The target is an OmpA-like domain-containing protein from Rhodospirillales.

Target sequence: MRVPFEPNQSALPTASTAGLDALIARLRKDDSLRVQLLAYADGDEDNANKARRLSLSRALAVRAYLIDKQIQSTRMDVRALGNRTKESPKDRVDVVLVSR

Starting binder sequence: SLKAELVALLRAVQAVAGKPGQERAAHERLQKAQDFVRRYGRLISRSIIQDVNTLAIFYEPEPGQDPDEIELTPQMRKNIRRTARQALALAQQ

Modelled complex:
Amino acid sequence: MRVPFEPNQSALPTASTAGLDALIARLRKDDSLRVQLLAYADGDEDNANKARRLSLSRALAVRAYLIDKQIQSTRMDVRALGNRTKESPKDRVDVVLVSR
Amino acid sequence: SLKAELVALLRAVQAVAGKPGQERAAHERLQKAQDFVRRYGRLISRSIIQDVNTLAIFYEPEPGQDPDEIELTPQMRKNIRRTARQALALAQQ
């Protein structure tokens, strides 16, 4: 699942909450599932840490939503990847279900 | 005890995390917390290690940059405070 973000923003878009709620329902049904939050931000190579901080803030916004829905943070992996993506949109968080 | 040391380090981080003007202190305390979780990582929850490393990303200066020059947005500061509280709560369990 991909969560797109507006440029230079890390606020969780309301349009993504329906898809996140479906993913949360799957996590509730199956305790063996974990979630990876792979976060990206558009930026050039000269500002890699700035892009990484923005991507991290986006991952944490998605994480906060899941925590508010009572998913344990111990089931989540956060990866702030900054501008290290060739896929579009560059301003996004990929939410990936994985097995333990 | 290992738990008491981890709790003390995370309390020290929480005391400065997200606060304007405390970027150098946060950087230094997070370096100590990172060293600790690196040394004792097999005995520490993956979630705590992830939270420490997450916080450290916000406070890593660019090469040659003074830590006092790190700029954090209000939203980043909010996320930092939430993450620091969460790491401490997990360590206290």

All structures and binding effects described here come from computational prediction, not laboratory measurement.

The first mutant is p.Phe58Gln + p.Ile70Tyr. The binder's Phe58, in helix 3, rests against target Arg53, Leu56 and Leu60, and its backbone hydrogen-bonds to that arginine. Its loop residue Ile70 only grazes the same arginine. Under these substitutions, the interface is predicted to become much weaker. No reliable bound arrangement emerges. A polar amide probably suits the leucine patch poorly, although the tyrosine may share the blame. The starting design remains the reference for comparison.

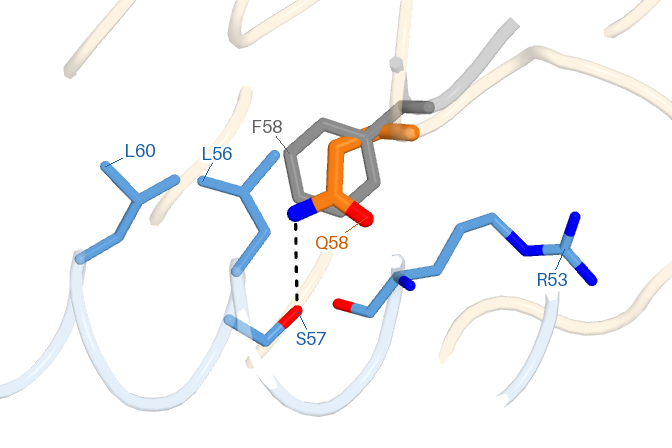
p.Phe58Gln near target Arg53, Leu56, Ser57 and Leu60, with the old side chain gray, the new one orange and target residues blue. Each close-up shows one of several predicted models, with close polar atoms joined by dashes; the description keeps to bonds found in a majority of the models.

Next, p.Arg46Glu reverses a charge in helix 3, where the binder's arginine forms a salt bridge with target Asp77 but also lies near the positive target Arg34. The model suggests that this leaves affinity about where it was. The glutamate finds no lasting partner. Attraction and repulsion may have roughly cancelled, and the reference stands.

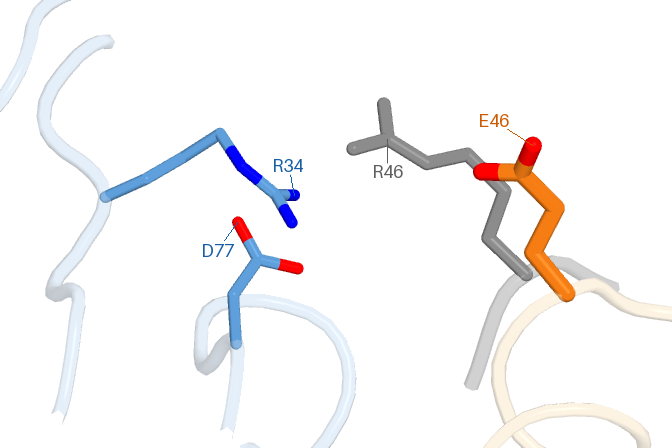
p.Arg46Glu near target Arg34 and Asp77.

The mutant p.Arg46Ala + p.Glu62Met removes the same arginine along with a loop glutamate that touches and hydrogen-bonds to target Asn49. The prediction flags a possible no-op for affinity. The alanine makes no steady contact, while the methionine still leans on target Asn49. Elsewhere, binder Arg82 gains a salt bridge to target Asp68. Neither original side chain seems essential, and neither substitution is kept.

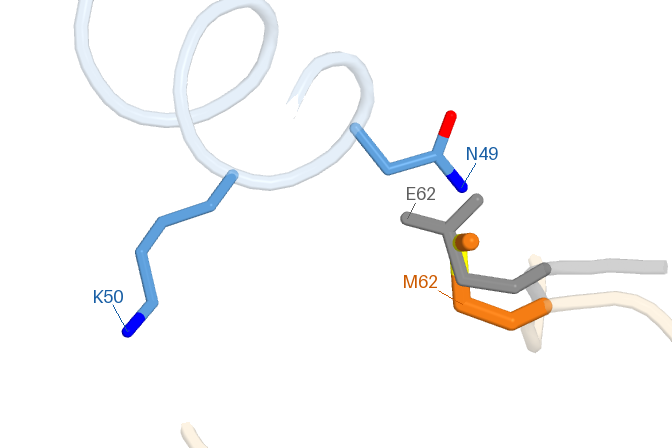
p.Glu62Met near target Asn49 and Lys50.

In p.Glu60Asp + p.Glu62His, both substitutions fall in that loop, where binder Glu60 hydrogen-bonds through its backbone to target Arg53 and binder Glu62 meets target Asn49. Should they be made, recognition is expected to continue essentially unaltered. The aspartate's backbone bonds to both target residues, and the histidine lies against the asparagine. Backbone bonds need no particular side chain, which may explain the tolerance. The reference is unchanged.

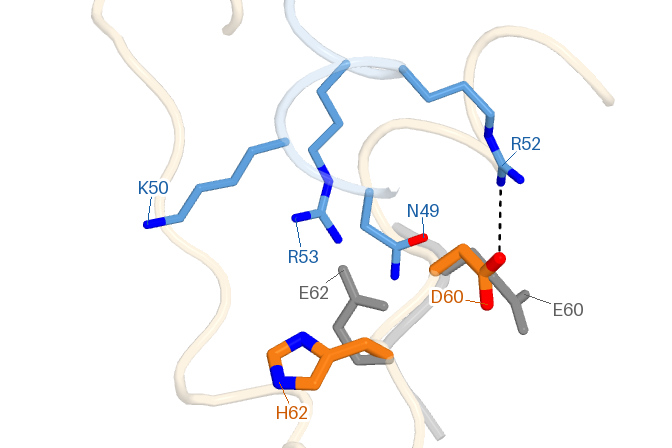
p.Glu60Asp + p.Glu62His near target Asn49, Lys50, Arg52 and Arg53.

With p.Glu60Asn + p.Glu62Lys, the same loop contacts with target Arg53 and Asn49 are at stake, and both negative charges go. The modelled binder is likely neither tighter nor looser than the reference. Both new residues merely brush their partners, while binder Arg82 again pairs with target Asp68. The loop's hydrogen bonds appear dispensable or easily offset. The pair is not retained.

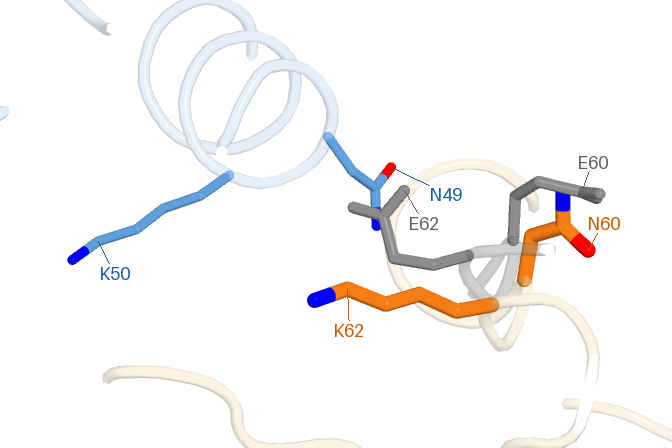
p.Glu60Asn + p.Glu62Lys near target Asn49 and Lys50.

The mutant p.Ser47Asn + p.Glu62Ser alters a helix 3 serine touching target Thr74 and the loop glutamate bonded to target Asn49. Under this pair, the computed interface becomes neither stronger nor weaker. The new asparagine still reaches target Thr74, the short serine hardly reaches target Asn49, and binder Gln50 slips off target Val78. These small losses seem to cost little, and the reference stays.

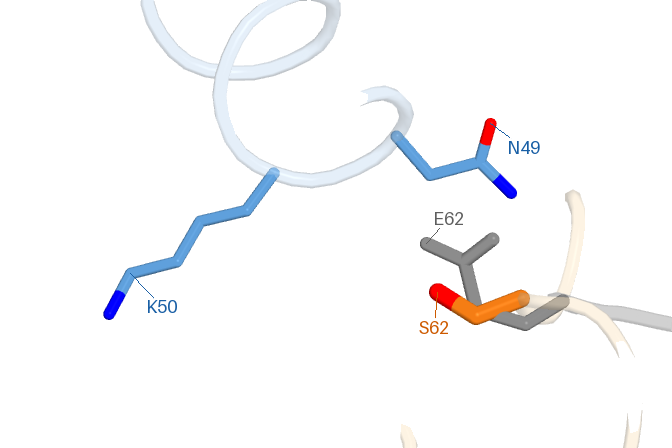
p.Glu62Ser near target Asn49 and Lys50.

The substitution p.Thr54Ser removes a methyl group from a helix 3 residue lying against target Leu56 and Leu60. The model suggests that it leaves affinity far higher than before. The serine touches only target Leu56, but binder Ile57 now contacts target Arg53, and the backbone of binder Glu60 bonds to target Asn49. Perhaps the branched threonine crowded the leucines, and trimming it lets the helix settle. This mutant becomes the reference.

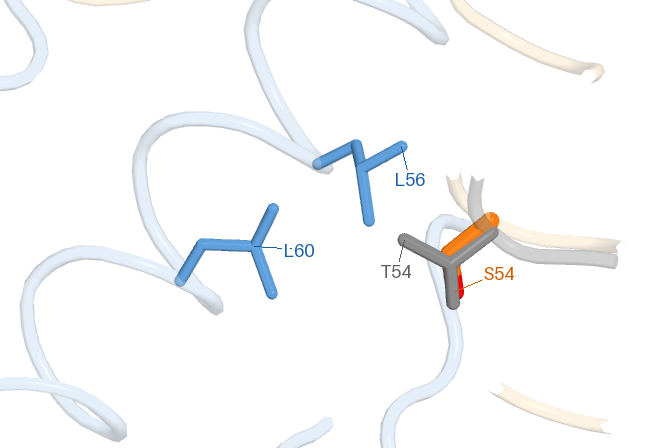
p.Thr54Ser near target Leu56 and Leu60.

Next comes p.Phe58Met + p.Arg82Glu. The binder's ring now spans target Arg53, Leu56, Ser57 and Leu60, while its helix 4 arginine rests on target Ala64. The prediction flags a possible affinity loss. The methionine reaches only target Arg53 and Leu56, and the glutamate scarcely meets target Ala64. A flexible chain may cover less than the ring, and an acid may be unwelcome near target Asp68, but the effects cannot be separated. Both are dropped.

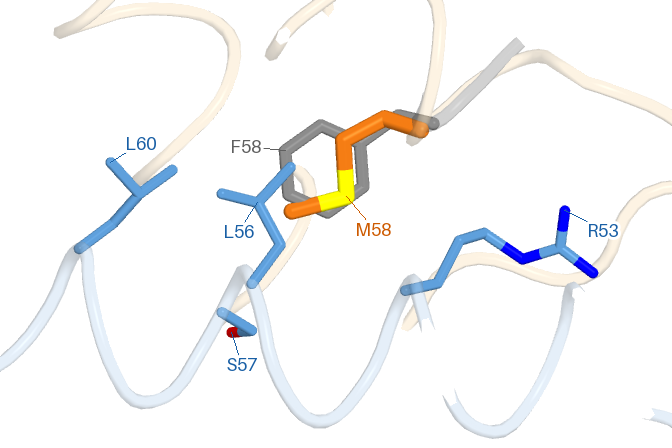
p.Phe58Met near target Arg53, Leu56, Ser57 and Leu60.

The mutant p.Pro61Tyr + p.Gln86Arg replaces a loop proline whose backbone bonds to target Asn49 and a helix 4 glutamine that skims target Arg63, Ile67 and Ser73. Should both be made, predicted recognition deteriorates sharply. The tyrosine loses the backbone bond. The new arginine hydrogen-bonds to target Ser73 but brings positive charge close to target Arg63, and binder Arg82 leaves target Ala64. Repulsion is a plausible cause, as is a disturbed loop. The reference holds.

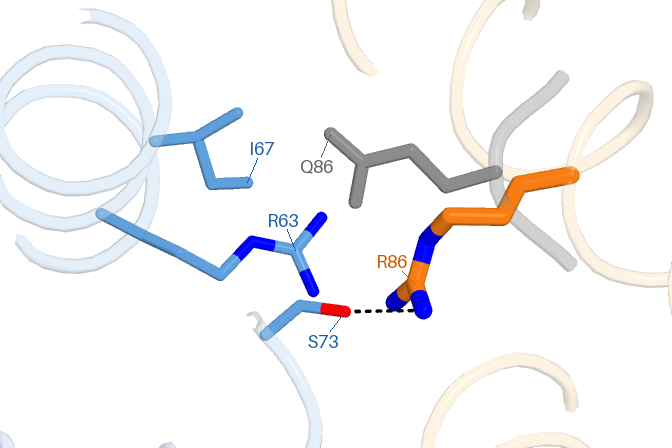
p.Gln86Arg near target Arg63, Ile67 and Ser73.

In p.Gln50Met + p.Glu60Trp, the outgoing helix 3 glutamine hydrogen-bonds to the backbone of target Met76 and Val78 and touches target Asp77 and Val78. The loop glutamate's backbone bonds to target Asn49 and Arg53. This pair likely leaves the modelled binder neither tighter nor looser. The methionine lies along all three of those strand residues, perhaps compensating for the lost hydrogen bonds, and the tryptophan preserves the loop's backbone bonds. Neither is carried forward.

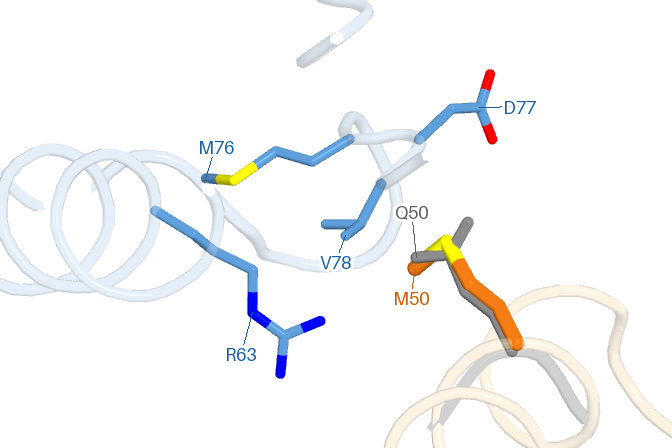
p.Gln50Met near target Arg63, Met76, Asp77 and Val78.

The mutant p.Phe58Met + p.Gln75Lys again replaces the ring covering target Arg53, Leu56, Ser57 and Leu60, together with a helix 4 glutamine lightly touching target Ser10 and Ser57. Under these substitutions, the interface is expected to become weaker. The methionine again misses target Ser57 and Leu60, and the lysine only grazes target Ser10. Binder Asp51 also loses its salt bridge to target Arg63. The recurring loss implicates the methionine, though it is never tested alone. The reference remains.

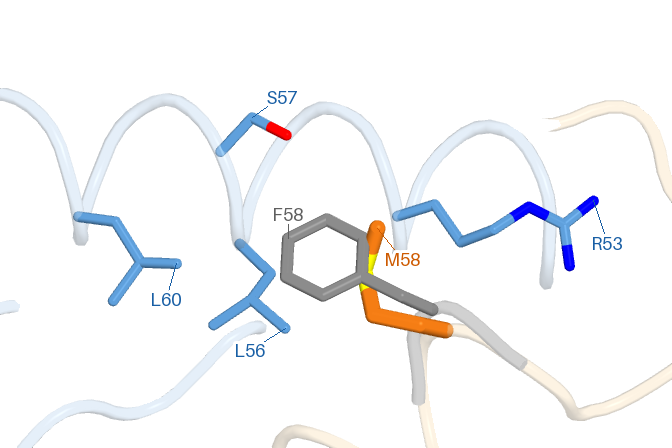
p.Phe58Met near target Arg53, Leu56, Ser57 and Leu60.

With p.Arg46Pro + p.Gln86Leu, the binder gives up the arginine between target Arg34 and Asp77 and the glutamine skimming target Arg63, Ile67 and Ser73. The model suggests that this leaves affinity higher than before. The proline has no steady partner and the leucine's contacts remain light, but binder Thr83 gains a hydrogen bond to target Arg63. Proline might stiffen the start of helix 3, and leucine might suit target Ile67, but neither can be credited alone. Both enter the reference.

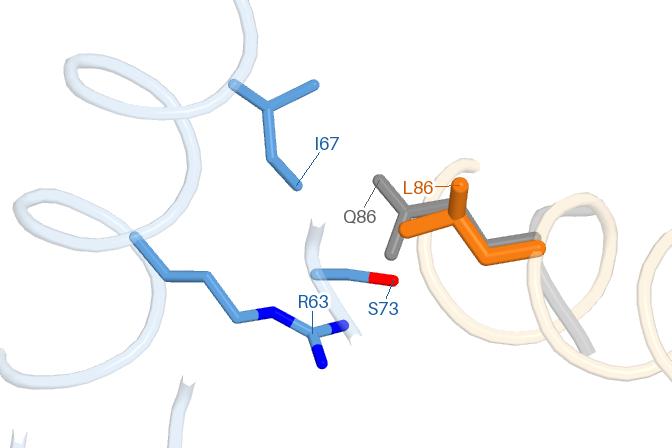
p.Gln86Leu near target Arg63, Ile67 and Ser73.

The substitution p.Glu60Ala shortens the loop residue whose backbone bonds to target Asn49 and Arg53. The prediction flags a possible no-op for affinity. The alanine keeps the bond to the arginine and loses the other, supporting the idea that this side chain contributes little. The reference keeps its glutamate.

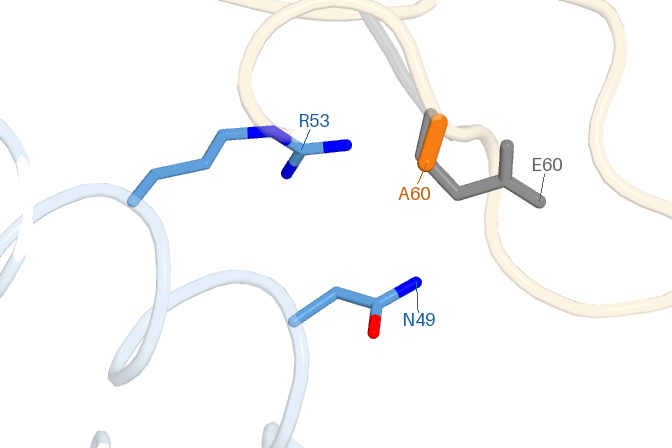
p.Glu60Ala near target Asn49 and Arg53.

In p.Glu62Phe, a ring replaces the loop glutamate that touches target Asn49 and bonds to its backbone. Should this be made, computed recognition continues much as before. The phenylalanine spreads across target Asn49, Lys50 and Arg53, but burying a ring against such polar residues probably earns little. It is not adopted.

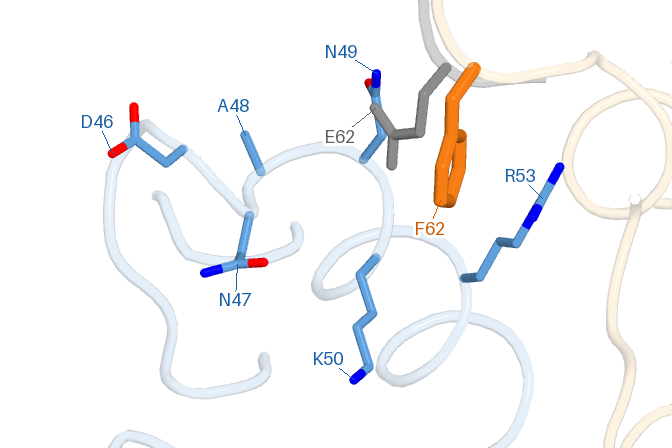
p.Glu62Phe near target Asn47, Ala48, Asn49, Lys50 and Arg53.

The mutant p.Ser47Tyr enlarges the helix 3 residue touching target Thr74. It likely makes the modelled binder neither tighter nor looser. The tyrosine contacts target Arg34 and Thr74, hydrogen-bonding to the former and to the backbone of the latter. Binder Leu90, however, loses touch with that threonine, so the gains may simply replace an existing contact. The serine stays.

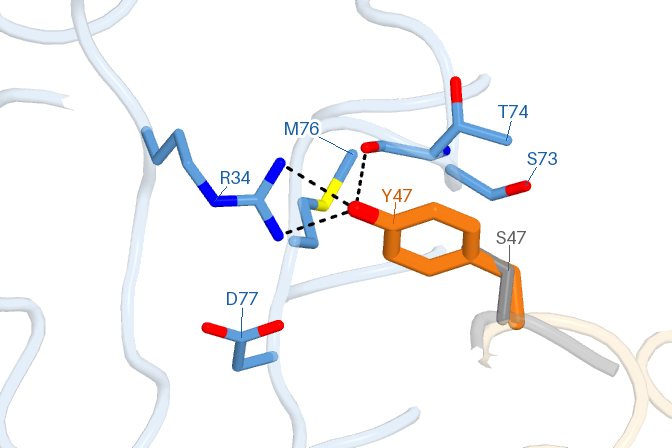
p.Ser47Tyr near target Arg34, Ser73, Thr74, Met76 and Asp77.

Next, p.Ser54Arg puts a long, charged side chain where the binder's serine meets target Leu56. Under this substitution, the predicted interface becomes weaker. The arginine reaches target Leu56 and Val78 but approaches the like-charged target Arg63. Binder Ser47 leaves target Thr74, and binder Gln50 loses part of its hold on the target strand. Bulk and repulsion probably both hurt, consistent with serine outperforming threonine here. The reference is retained.

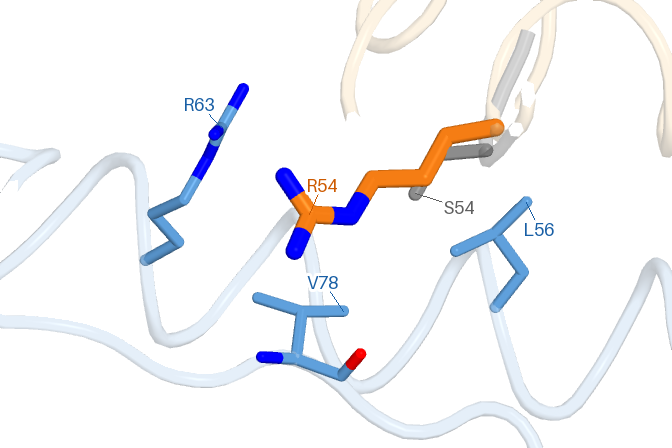
p.Ser54Arg near target Leu56, Arg63 and Val78.

The substitution p.Pro61Leu changes a loop proline that now only brushes target Asn49. The model suggests that affinity stays about where it was. The leucine makes no lasting contact, while binder Glu60 gains a salt bridge to target Arg52. Proline therefore seems unnecessary here, though the reference keeps it.

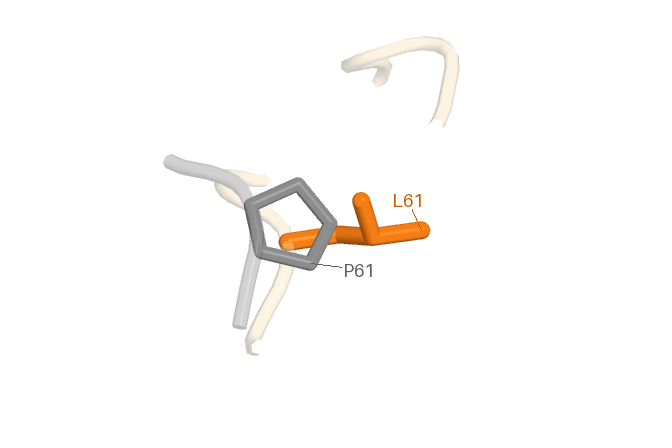
p.Pro61Leu, with no target residue close enough to be drawn.

The mutant p.Gln50Leu + p.Leu72Trp replaces the glutamine bonded to the backbone of target Met76 and Val78 and a loop leucine grazing target Arg53. The prediction flags a possible large affinity loss. The new leucine touches only target Val78, and the tryptophan adds no real contact. Binder Ser47 and Leu90 both leave target Thr74, and binder Met76 leaves target Arg53. Leucine may cover the strand less well than methionine did, or tryptophan may distort the loop. Both are discarded.

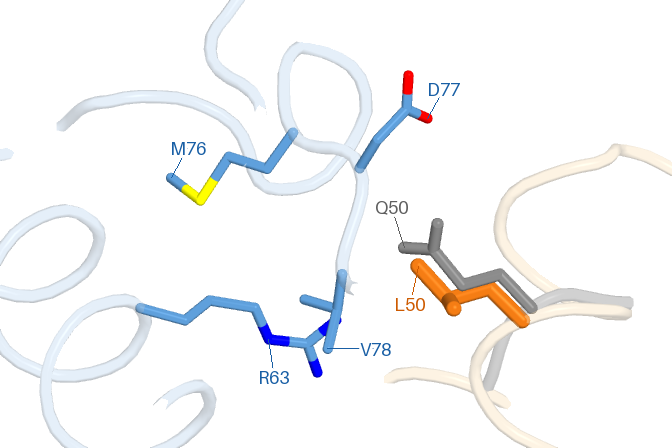
p.Gln50Leu near target Arg63, Met76, Asp77 and Val78.

In p.Glu60Asp + p.Leu86Phe, the outgoing residues are the loop glutamate with backbone bonds to target Asn49 and Arg53 and the helix 4 leucine skimming target Arg63, Ile67 and Ser73. Should both be replaced, recognition is predicted to deteriorate. The aspartate bonds only to target Arg53. The ring rests on target Ile67, but binder Thr83 loses its bond to target Arg63. Since aspartate was tolerated earlier, the ring's bulk is the likelier, though unproven, cause. The reference stands.

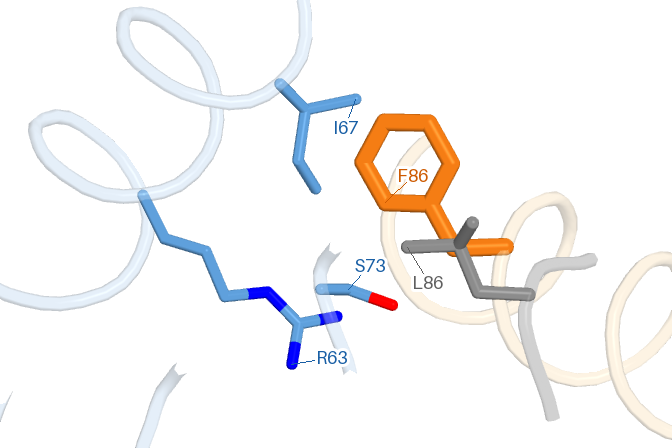
p.Leu86Phe near target Arg63, Ile67 and Ser73.

The best design overall is p.Arg46Pro + p.Thr54Ser + p.Gln86Leu. It has a confidently modelled interface and is predicted to bind far better than the starting design.

Final binder sequence: SLKAELVALLRAVQAVAGKPGQERAAHERLQKAQDFVRRYGRLISPSIIQDVNSLAIFYEPEPGQDPDEIELTPQMRKNIRRTARLALALAQQ

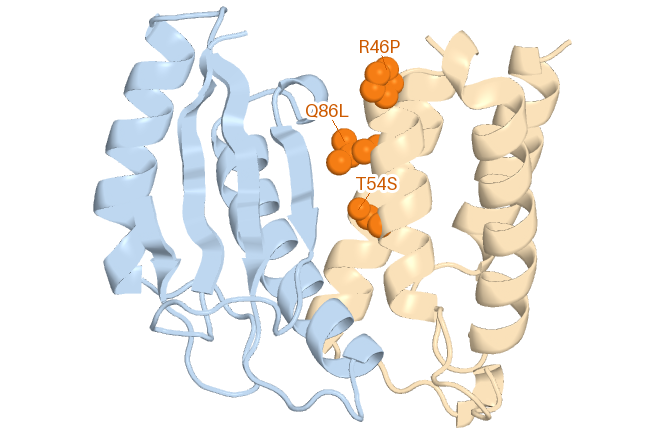
The final complex, with the target pale blue, the binder pale orange and side chains that differ from the start shown as orange spheres.

The predictions favor a binder that fits closely over target Leu56 and Leu60, with a small serine at binder position 54 and an aromatic ring at 58, flanked by binder Ile57. Binder position 50 appears to need a side chain that follows the target strand from Met76 to Val78, either glutamine with its hydrogen bonds or methionine with its reach.

Polar contacts surround this core in the final model. Binder Asp51 and Thr83 engage target Arg63, binder Asn79 bonds to target Ser57, and binder Arg82 pairs with target Asp68. At binder position 86, the favored design has a neutral, medium-sized leucine, accompanied by proline at 46.

The predictions argue against positive charge near target Arg63, bulk at binder position 54 and probably 86, and giving up the ring at 58. Binder positions 47, 60 and 62 accept varied side chains, but extra contacts there bring no predicted gain.